The target is a helix-turn-helix domain-containing protein from Rhizobiaceae.

Target sequence: MNPYSEPERLTIMLACCYKASQQHFSHLPLRYLISPPNHMLDAALARQVALYIFHEEFNVPRRRIVSMLGIARSTMLMAVRVIEARRADGVFDRMYHRVASRAGDLFMAELAKAAEAA

Starting binder: DDDDDDDDEDDENFIQEIRKTAIEKLKKAIDNGDFSSFRAMLRRFAFALSEIISRSSSPKIRRLAKSLLRVILKVYDSFSRYVRRNQ

Predicted structure:
């Protein structure tokens, strides 16, 4: 996949966000972050972390994420609300920054790999 | 060619602004010890440069963006190593 192609770039970015979140919520298979089972609250939270990082840290507009994923606008809005509220807690905010940093590191590595292959 | 007017000029100005801002913020990060904010900014710049590369039809703009991106990736790797060793 080529991170310098626009649709592939967004797909790779999102994959980095899911992977970083899954590495923290490591008991969850990645498919549960992408599509959380009903009532599995830790999977829902792990997805909300990934979606929030994609929006806030990767600077992707909410409407673009909604369109890309085919999720409800309220699902994306709730992800933002929940994570922003939880970040008021210092322990959660420190964990958030580790996960966000990891997601960014993963995408920076993809950019570097593609630059070398060129 | 002559069609690299408004969009290409905007992209070139943005790339120049990234370089200037990165130098200024590096100096502040050193002075204040706040490398977390600087690293996050480098990620944002790298992501923006990757977007320019993906959409620009100008070989000049793609070359400028790629050149700056490679520098940013090197600085980011260096600071990632530094942060790990000093945490």
């Amino acid at each position: 996949m080529n991170p310098y192609s626009e649709p592939e770039r967004l797909t790779i970015m999102l994959a980095c966000c899911y992977k970083a979140s899954q590495q923290h919520f490591s008991h969850l298979p990645l498919r549960y972050l992408i599509s959380p089972p009903n009532h599995m609250l830790d999977a829902a939270l792990a997805r909300q972390v990934a979606l929030y990082i994609f929006h806030e840290e990767f600077n992707v507009p909410r409407r673009r994420i909604v369109s890309m994923l085919g999720i409800a606008r309220s699902t994306m809005l709730m992800a933002v609300r929940v994570i922003e509220a939880r970040r008021a807690d210092g322990v959660f905010d420190r964990m958030y920054h580790r996960v966000a940093s990891r997601a960014g590191d993963l995408f920076m590595a993809e950019l570097a790999k593609a630059a070398e292959a060129a | 060619d002559d069609d690299d007017d408004d969009d290409d000029e905007d992209d070139e100005n943005f790339i120049q602004e990234i370089r200037k801002t990165a130098i200024e913020k590096l100096k502040k990060a050193i002075d204040n010890g706040d490398f977390s904010s600087f690293r996050a900014m480098l990620r944002r710049f790298a992501f923006a440069l990757s977007e320019i590369i993906s959409r620009s039809s100008s070989p000049k703009i793609r070359r400028l963006a790629k050149s700056l991106l490679r520098v940013i990736l090197k600085v980011y790797d260096s600071f990632s190593r530094y942060v790990r060793r000093n945490q």

All structures here are predicted, and every verdict on binding is computed from them rather than measured.

The first variant is R43I, on helix 2 of the binder, where the arginine lies against target G104 and M108. Once it is introduced, the predicted interaction weakens sharply, and the model no longer settles on a reliable pose. Isoleucine is shorter, branched and uncharged, so it probably cannot replace a long side chain that lies along the target helix and ends near acidic D105.

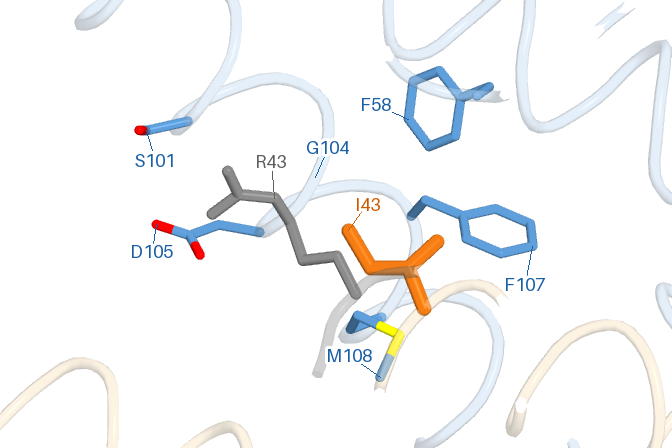
R43I near target G104, D105 and M108, with the old side chain in gray, the new one in orange and target residues in blue. In every panel, a dashed line is a polar contact in that particular model; a bond that most other predictions lack is treated as absent in the text.

L73R replaces a helix 3 leucine that rests on target M108, L111 and A112. Here, modelled binding gets much worse. The arginine reaches the same three residues, but binder F47 loses target M108 and binder S50 loses target Y4. A charge on this greasy patch is likely costly, and seems to disturb the neighboring packing too.

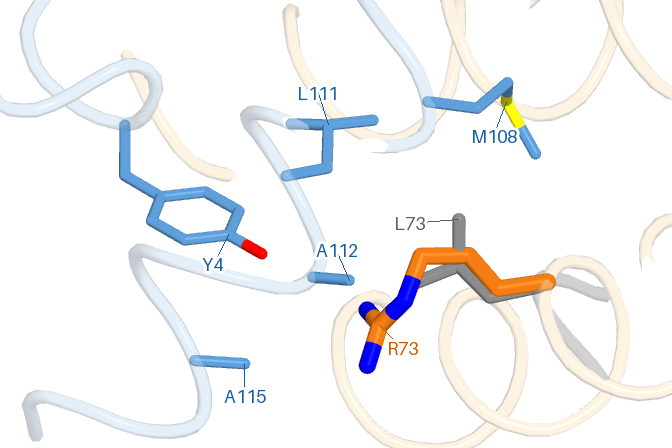
L73R with target M108, L111 and A112.

R43I+F47L+L73P revisits both positions and also changes F47, which contacts target M13, F58, F107 and M108. This variant shows greatly reduced predicted binding, with no dependable pose. R43I does that much alone, and proline is a poor fit within a helix, so we learn little about F47L.

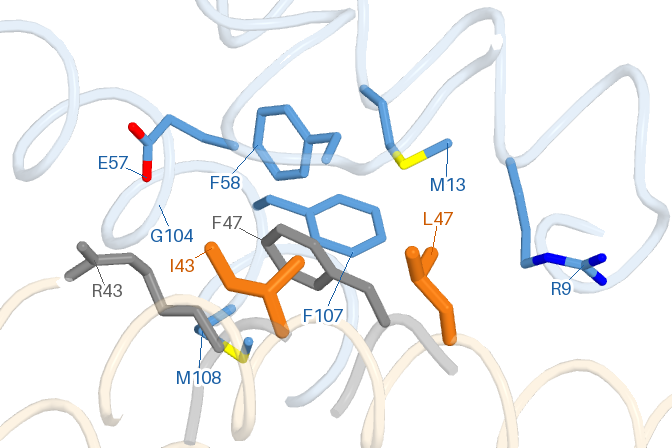
F47L and R43I with target M13, F58, G104, F107 and M108.

R44T+E51D+S54H changes three helix 2 residues. R44 hydrogen bonds to the backbone of target E56, E51 leans on target R9, and S54 sits against target Y4 and S5 while hydrogen bonding to E6. The combination weakens predicted affinity severely and leaves the binder's placement uncertain. Shorter side chains at 44 and 51 may fall short of their partners, and histidine may crowd the serine's spot, but these effects cannot be separated.

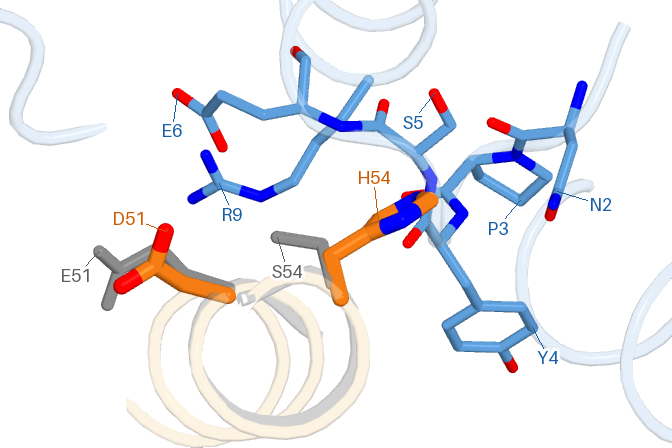
S54H and E51D, overlaid on the earlier design's pose, with target Y4, S5, E6 and R9.

In S50Y+E51W+Y76S, the original residues touch target Y4, R9, and D105 and M108, respectively, with Y76 also hydrogen bonding to D105. With these in place, computed binding falls steeply, and no convincing complex forms. Two large rings on helix 2 could obstruct docking, while serine at 76 probably cannot reach the tyrosine's partners.

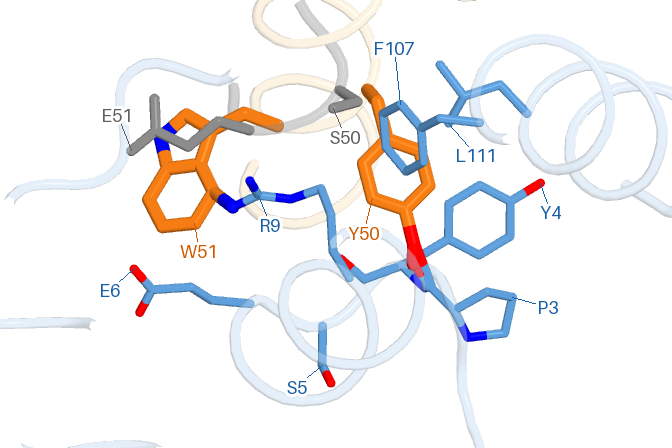
S50Y and E51W with target Y4, R9 and L111.

R55K swaps a helix 2 arginine that has no consistent contact with the target. Predicted binding improves, making this the best design so far. The lysine lies against target E6 and forms a salt bridge with it, while binder E51 gains a salt bridge to target R9. Those pairings plausibly outweigh the repulsion between K55 and nearby R9.

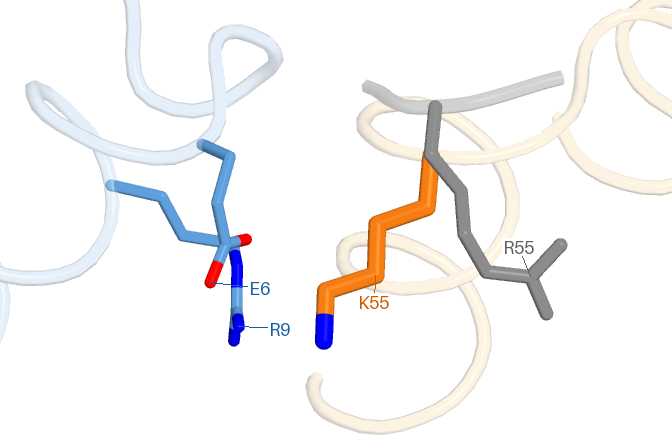
R55K with target E6 and R9.

R70S+I72V+L73Q falls entirely on helix 3. R70 grazes target A115 and A118, I72 grazes M108, and L73 covers M108, L111 and A112. Once these are introduced, the modelled interaction weakens greatly. S70 and V72 make no lasting contact, and Q73 keeps only L111, adding a hydrogen bond to its backbone. Binder F47 again loses target M108. The resemblance to L73R suggests that polarity at 73 is the problem, though the other mutations may contribute.

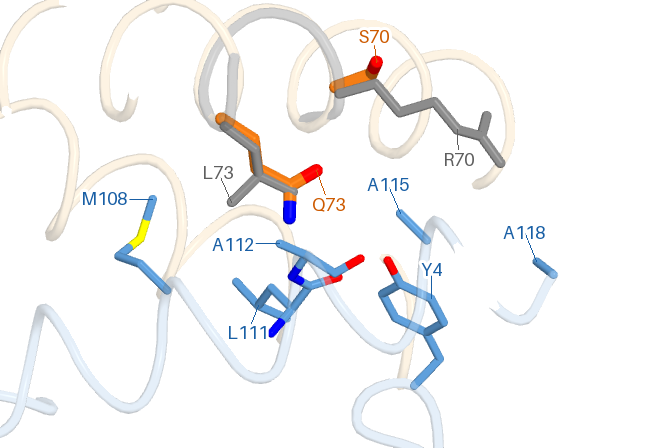
L73Q and R70S with target M108, L111, A112, A115 and A118.

F47R puts a charge in place of the ring that sits among target M13, F58, F107 and M108. Predicted binding stays about where it was, and the mutation is not kept. The arginine still lies against F58 and F107 and hydrogen bonds to the backbone of target E57, while binder R43 gains a hydrogen bond to target S101. These gains may offset the lost packing and the broken salt bridge between binder E51 and target R9.

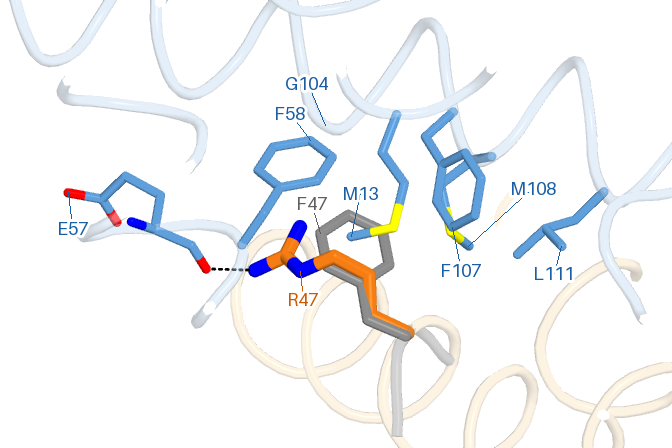
F47R with target M13, E57, F58, F107 and M108.

F47L+L73K+Y76Q alters three residues that all touch target M108, including the tyrosine that bonds to D105. This variant shows far weaker predicted binding, and the model cannot place it reliably. Lysine at 73 fits the earlier trouble with polar residues there, although removing two aromatic rings from the same surface could also matter.

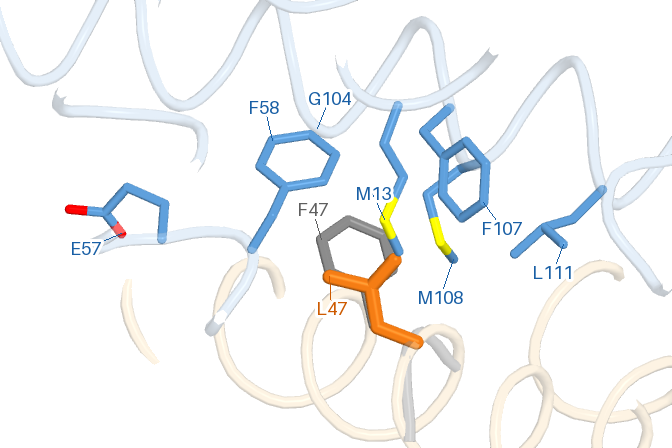
F47L, overlaid on the earlier design's pose, with target M13, F58, F107 and M108.

Next is R43K+A46L+K55R. In the best design so far, R43 runs along target S101, G104 and M108 and forms a salt bridge with D105, A46 touches M108, and K55 pairs with E6. The set cuts predicted affinity drastically, with no trustworthy pose. The starting binder docks with R55, so suspicion falls mainly on the other two: lysine may not reproduce arginine's contacts, or leucine may be too large beside M108.

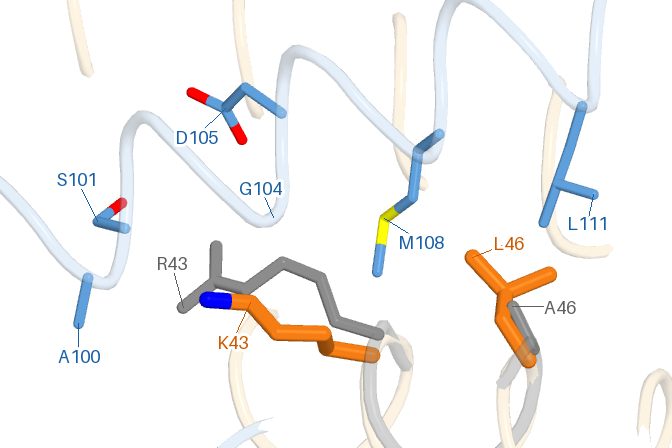
R43K and A46L with target S101, G104, D105 and M108.

I53P replaces a helix 2 isoleucine that rests on target Y4. With it in place, computed binding drops heavily. Proline still touches Y4, but binder S54 loses its contact with target S5 and its hydrogen bond to E6, and binder E51 loses its salt bridge to R9. Proline lacks the backbone NH a helix needs, so it probably distorts this stretch.

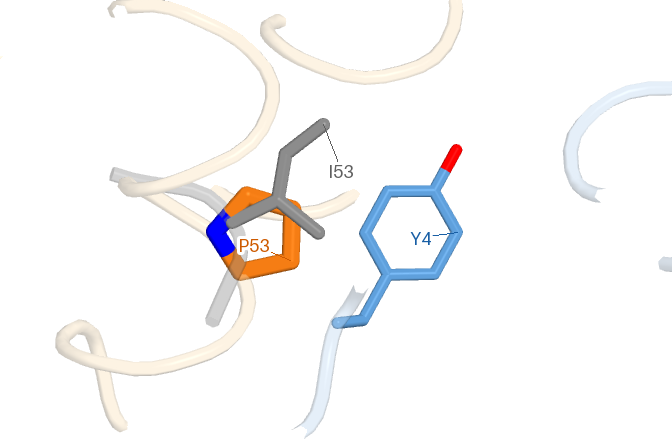
I53P with target Y4.

Y76F removes just the hydroxyl from the tyrosine that hydrogen bonds to target D105 and contacts D105 and M108. Modelled binding deteriorates, though less dramatically than with the proline. Phenylalanine keeps the packing on both residues and loses only the hydrogen bond, which is good evidence that this bond contributes.

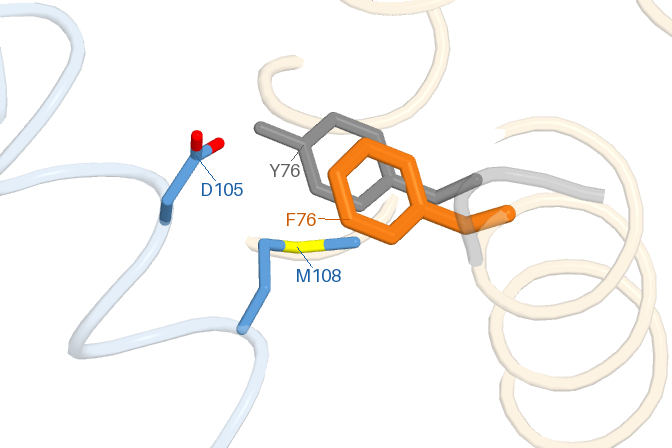
Y76F with target D105 and M108.

In Q16E+S50A+K66M, only S50 starts with steady contacts, to target Y4 and L111; Q16 is on helix 1 and K66 on helix 3. Once the three are introduced, the predicted interaction strengthens, and this becomes the best design so far. A50 keeps both contacts, M66 now reaches Y4, and E16 stays out of the interface. Binder F47 adds target G104, and binder S54 gains a hydrogen bond to target R9 as E51 loses its salt bridge there. A more hydrophobic setting for Y4 is a likely reason, helped by alanine's preference for helices, but no single mutation can be credited.

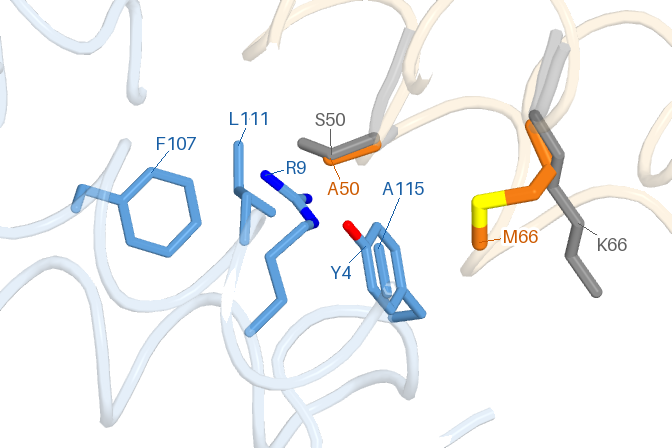
S50A and K66M with target Y4 and L111.

E51A+F79A trims a glutamate that still leans on target R9 and a helix 3 phenylalanine with no regular target contact. For this pair, predicted binding gets better, and both are carried forward. A51 only brushes R9, A79 makes no steady contact, and binder K55 regains packing on target E6 that it lost in the previous step. The glutamate is evidently dispensable here, but the contacts do not really explain the gain.

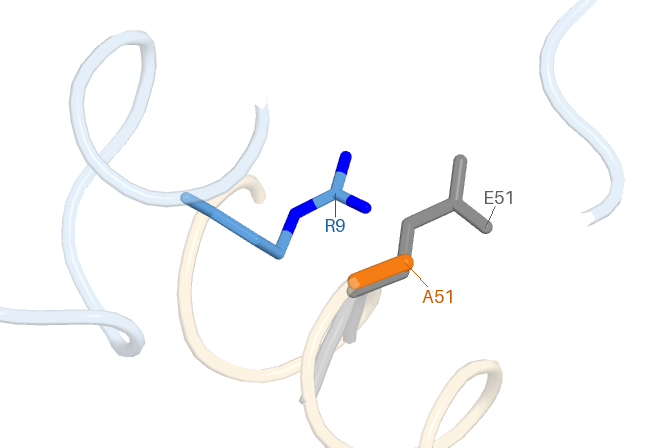
E51A with target R9.

A51Y+S54N enlarges the alanine that brushes target R9 and the serine that nestles against Y4, S5 and E6, hydrogen bonding to E6 and R9. This variant shows much poorer modelled binding. Y51 hardly reaches R9, while N54 retains only S5 and a hydrogen bond to the backbone of E6. Binder F47 also loses target G104 and L111. The site at 54 may be too tight for asparagine, though the tyrosine could share responsibility.

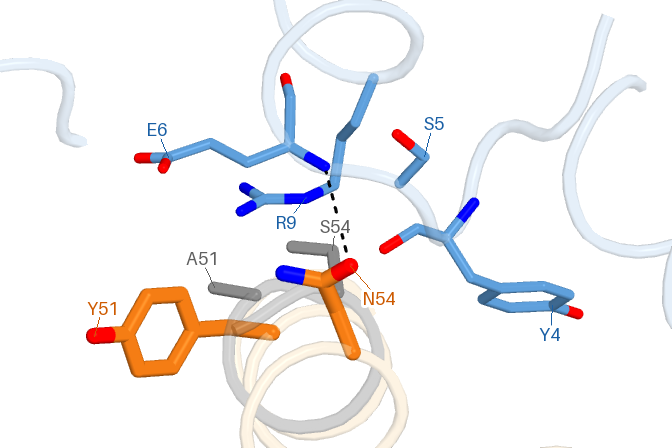
S54N and A51Y with target Y4, S5, E6 and R9.

S37L+A46G changes a helix 2 serine with no steady target contact and the alanine on target M108. The pair leaves predicted affinity roughly as is and is not adopted. L37 stays clear of the target, and G46 only skims M108 and L111. Binder F47 loses target M13, M108 and L111, while binder R43, A50 and S54 pick up packing on target S101, F107 and R9, respectively. The interface appears to shift without a net gain.

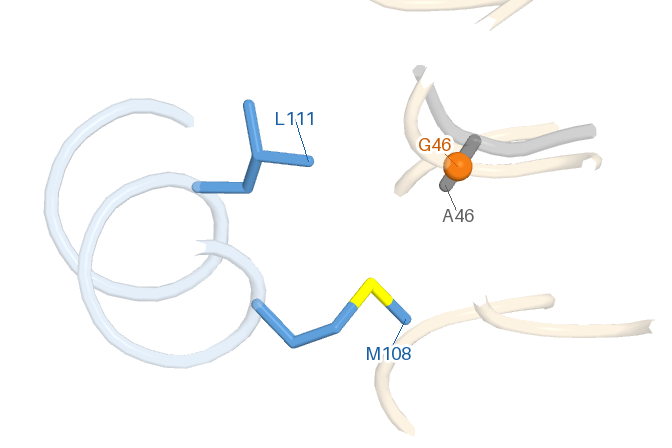
A46G with target M108 and L111.

N13R+S67A+K74R involves one residue on helix 1 and two on helix 3, none in regular contact with the target. With these in place, computed binding stays about level, so the best design so far is unchanged. The new side chains also make no steady contacts, which probably explains the indifference, although binder R43 loses its salt bridge to target D105.

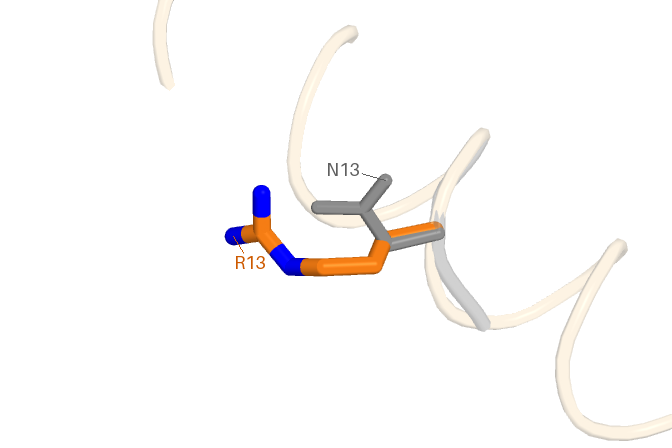
N13R, with no target residue close enough to be drawn.

L42F+F47W+S54Q enlarges three helix 2 residues. L42 grazes target M108, F47 now contacts M13, F58, G104, F107, M108 and L111, and S54 holds the stretch from Y4 to E6 as well as R9. Predicted binding deteriorates badly, and no reliable pose remains. Crowding is a reasonable guess, and every variant that enlarges S54 fares poorly, though always alongside other mutations.

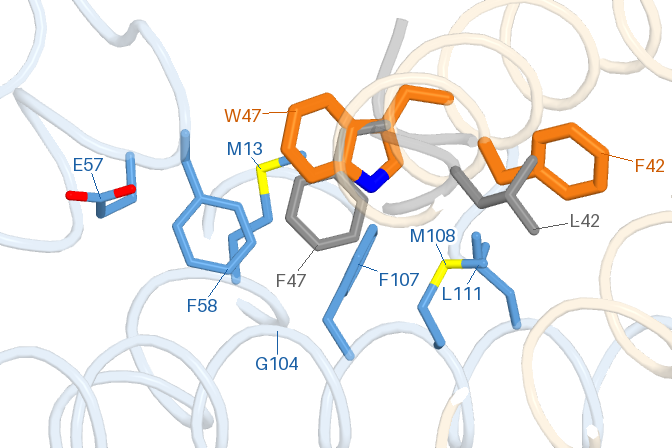
F47W and L42F with target M13, F58, F107 and M108.

The best design overall carries Q16E+S50A+E51A+R55K+K66M+F79A. It has a confidently modelled interface and is predicted to bind far better than the starting binder.

Final binder: DDDDDDDDEDDENFIEEIRKTAIEKLKKAIDNGDFSSFRAMLRRFAFALAAIISKSSSPKIRRLAMSLLRVILKVYDSASRYVRRNQ

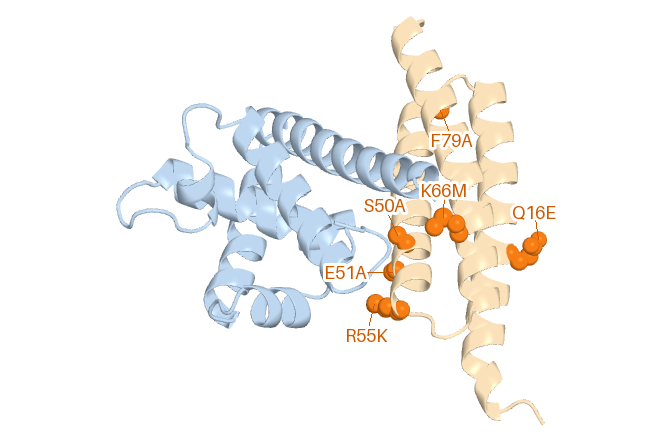
The whole final complex, with the target in pale blue, the binder in pale orange and side chains that differ from the start as orange spheres.

For this target, the predictions favor hydrophobic cover for the surface around its F107, M108 and L111. Leucine suits binder position 73, and phenylalanine packs broadly at 47, although arginine is tolerated there. Position 46 works with a small residue. Beside that patch, target D105 is served by binder R39, R43 and Y76, with the clearest evidence for keeping arginine at 43 and the tyrosine hydroxyl at 76. Binder R44 adds hydrogen bonds to the backbone of target E56 and E57.

Near the target's N-terminus, the best model surrounds Y4 with nonpolar binder residues A50, I53, M66 and L69. A small serine at 54 bonds to target E6 and R9, lysine at 55 sits against E6, and alanine suffices at 51. The predictions argue against charged or polar residues at 73, proline in the contact helices and, less certainly because they appear only in combinations, larger side chains at 46, 50, 51 and 54.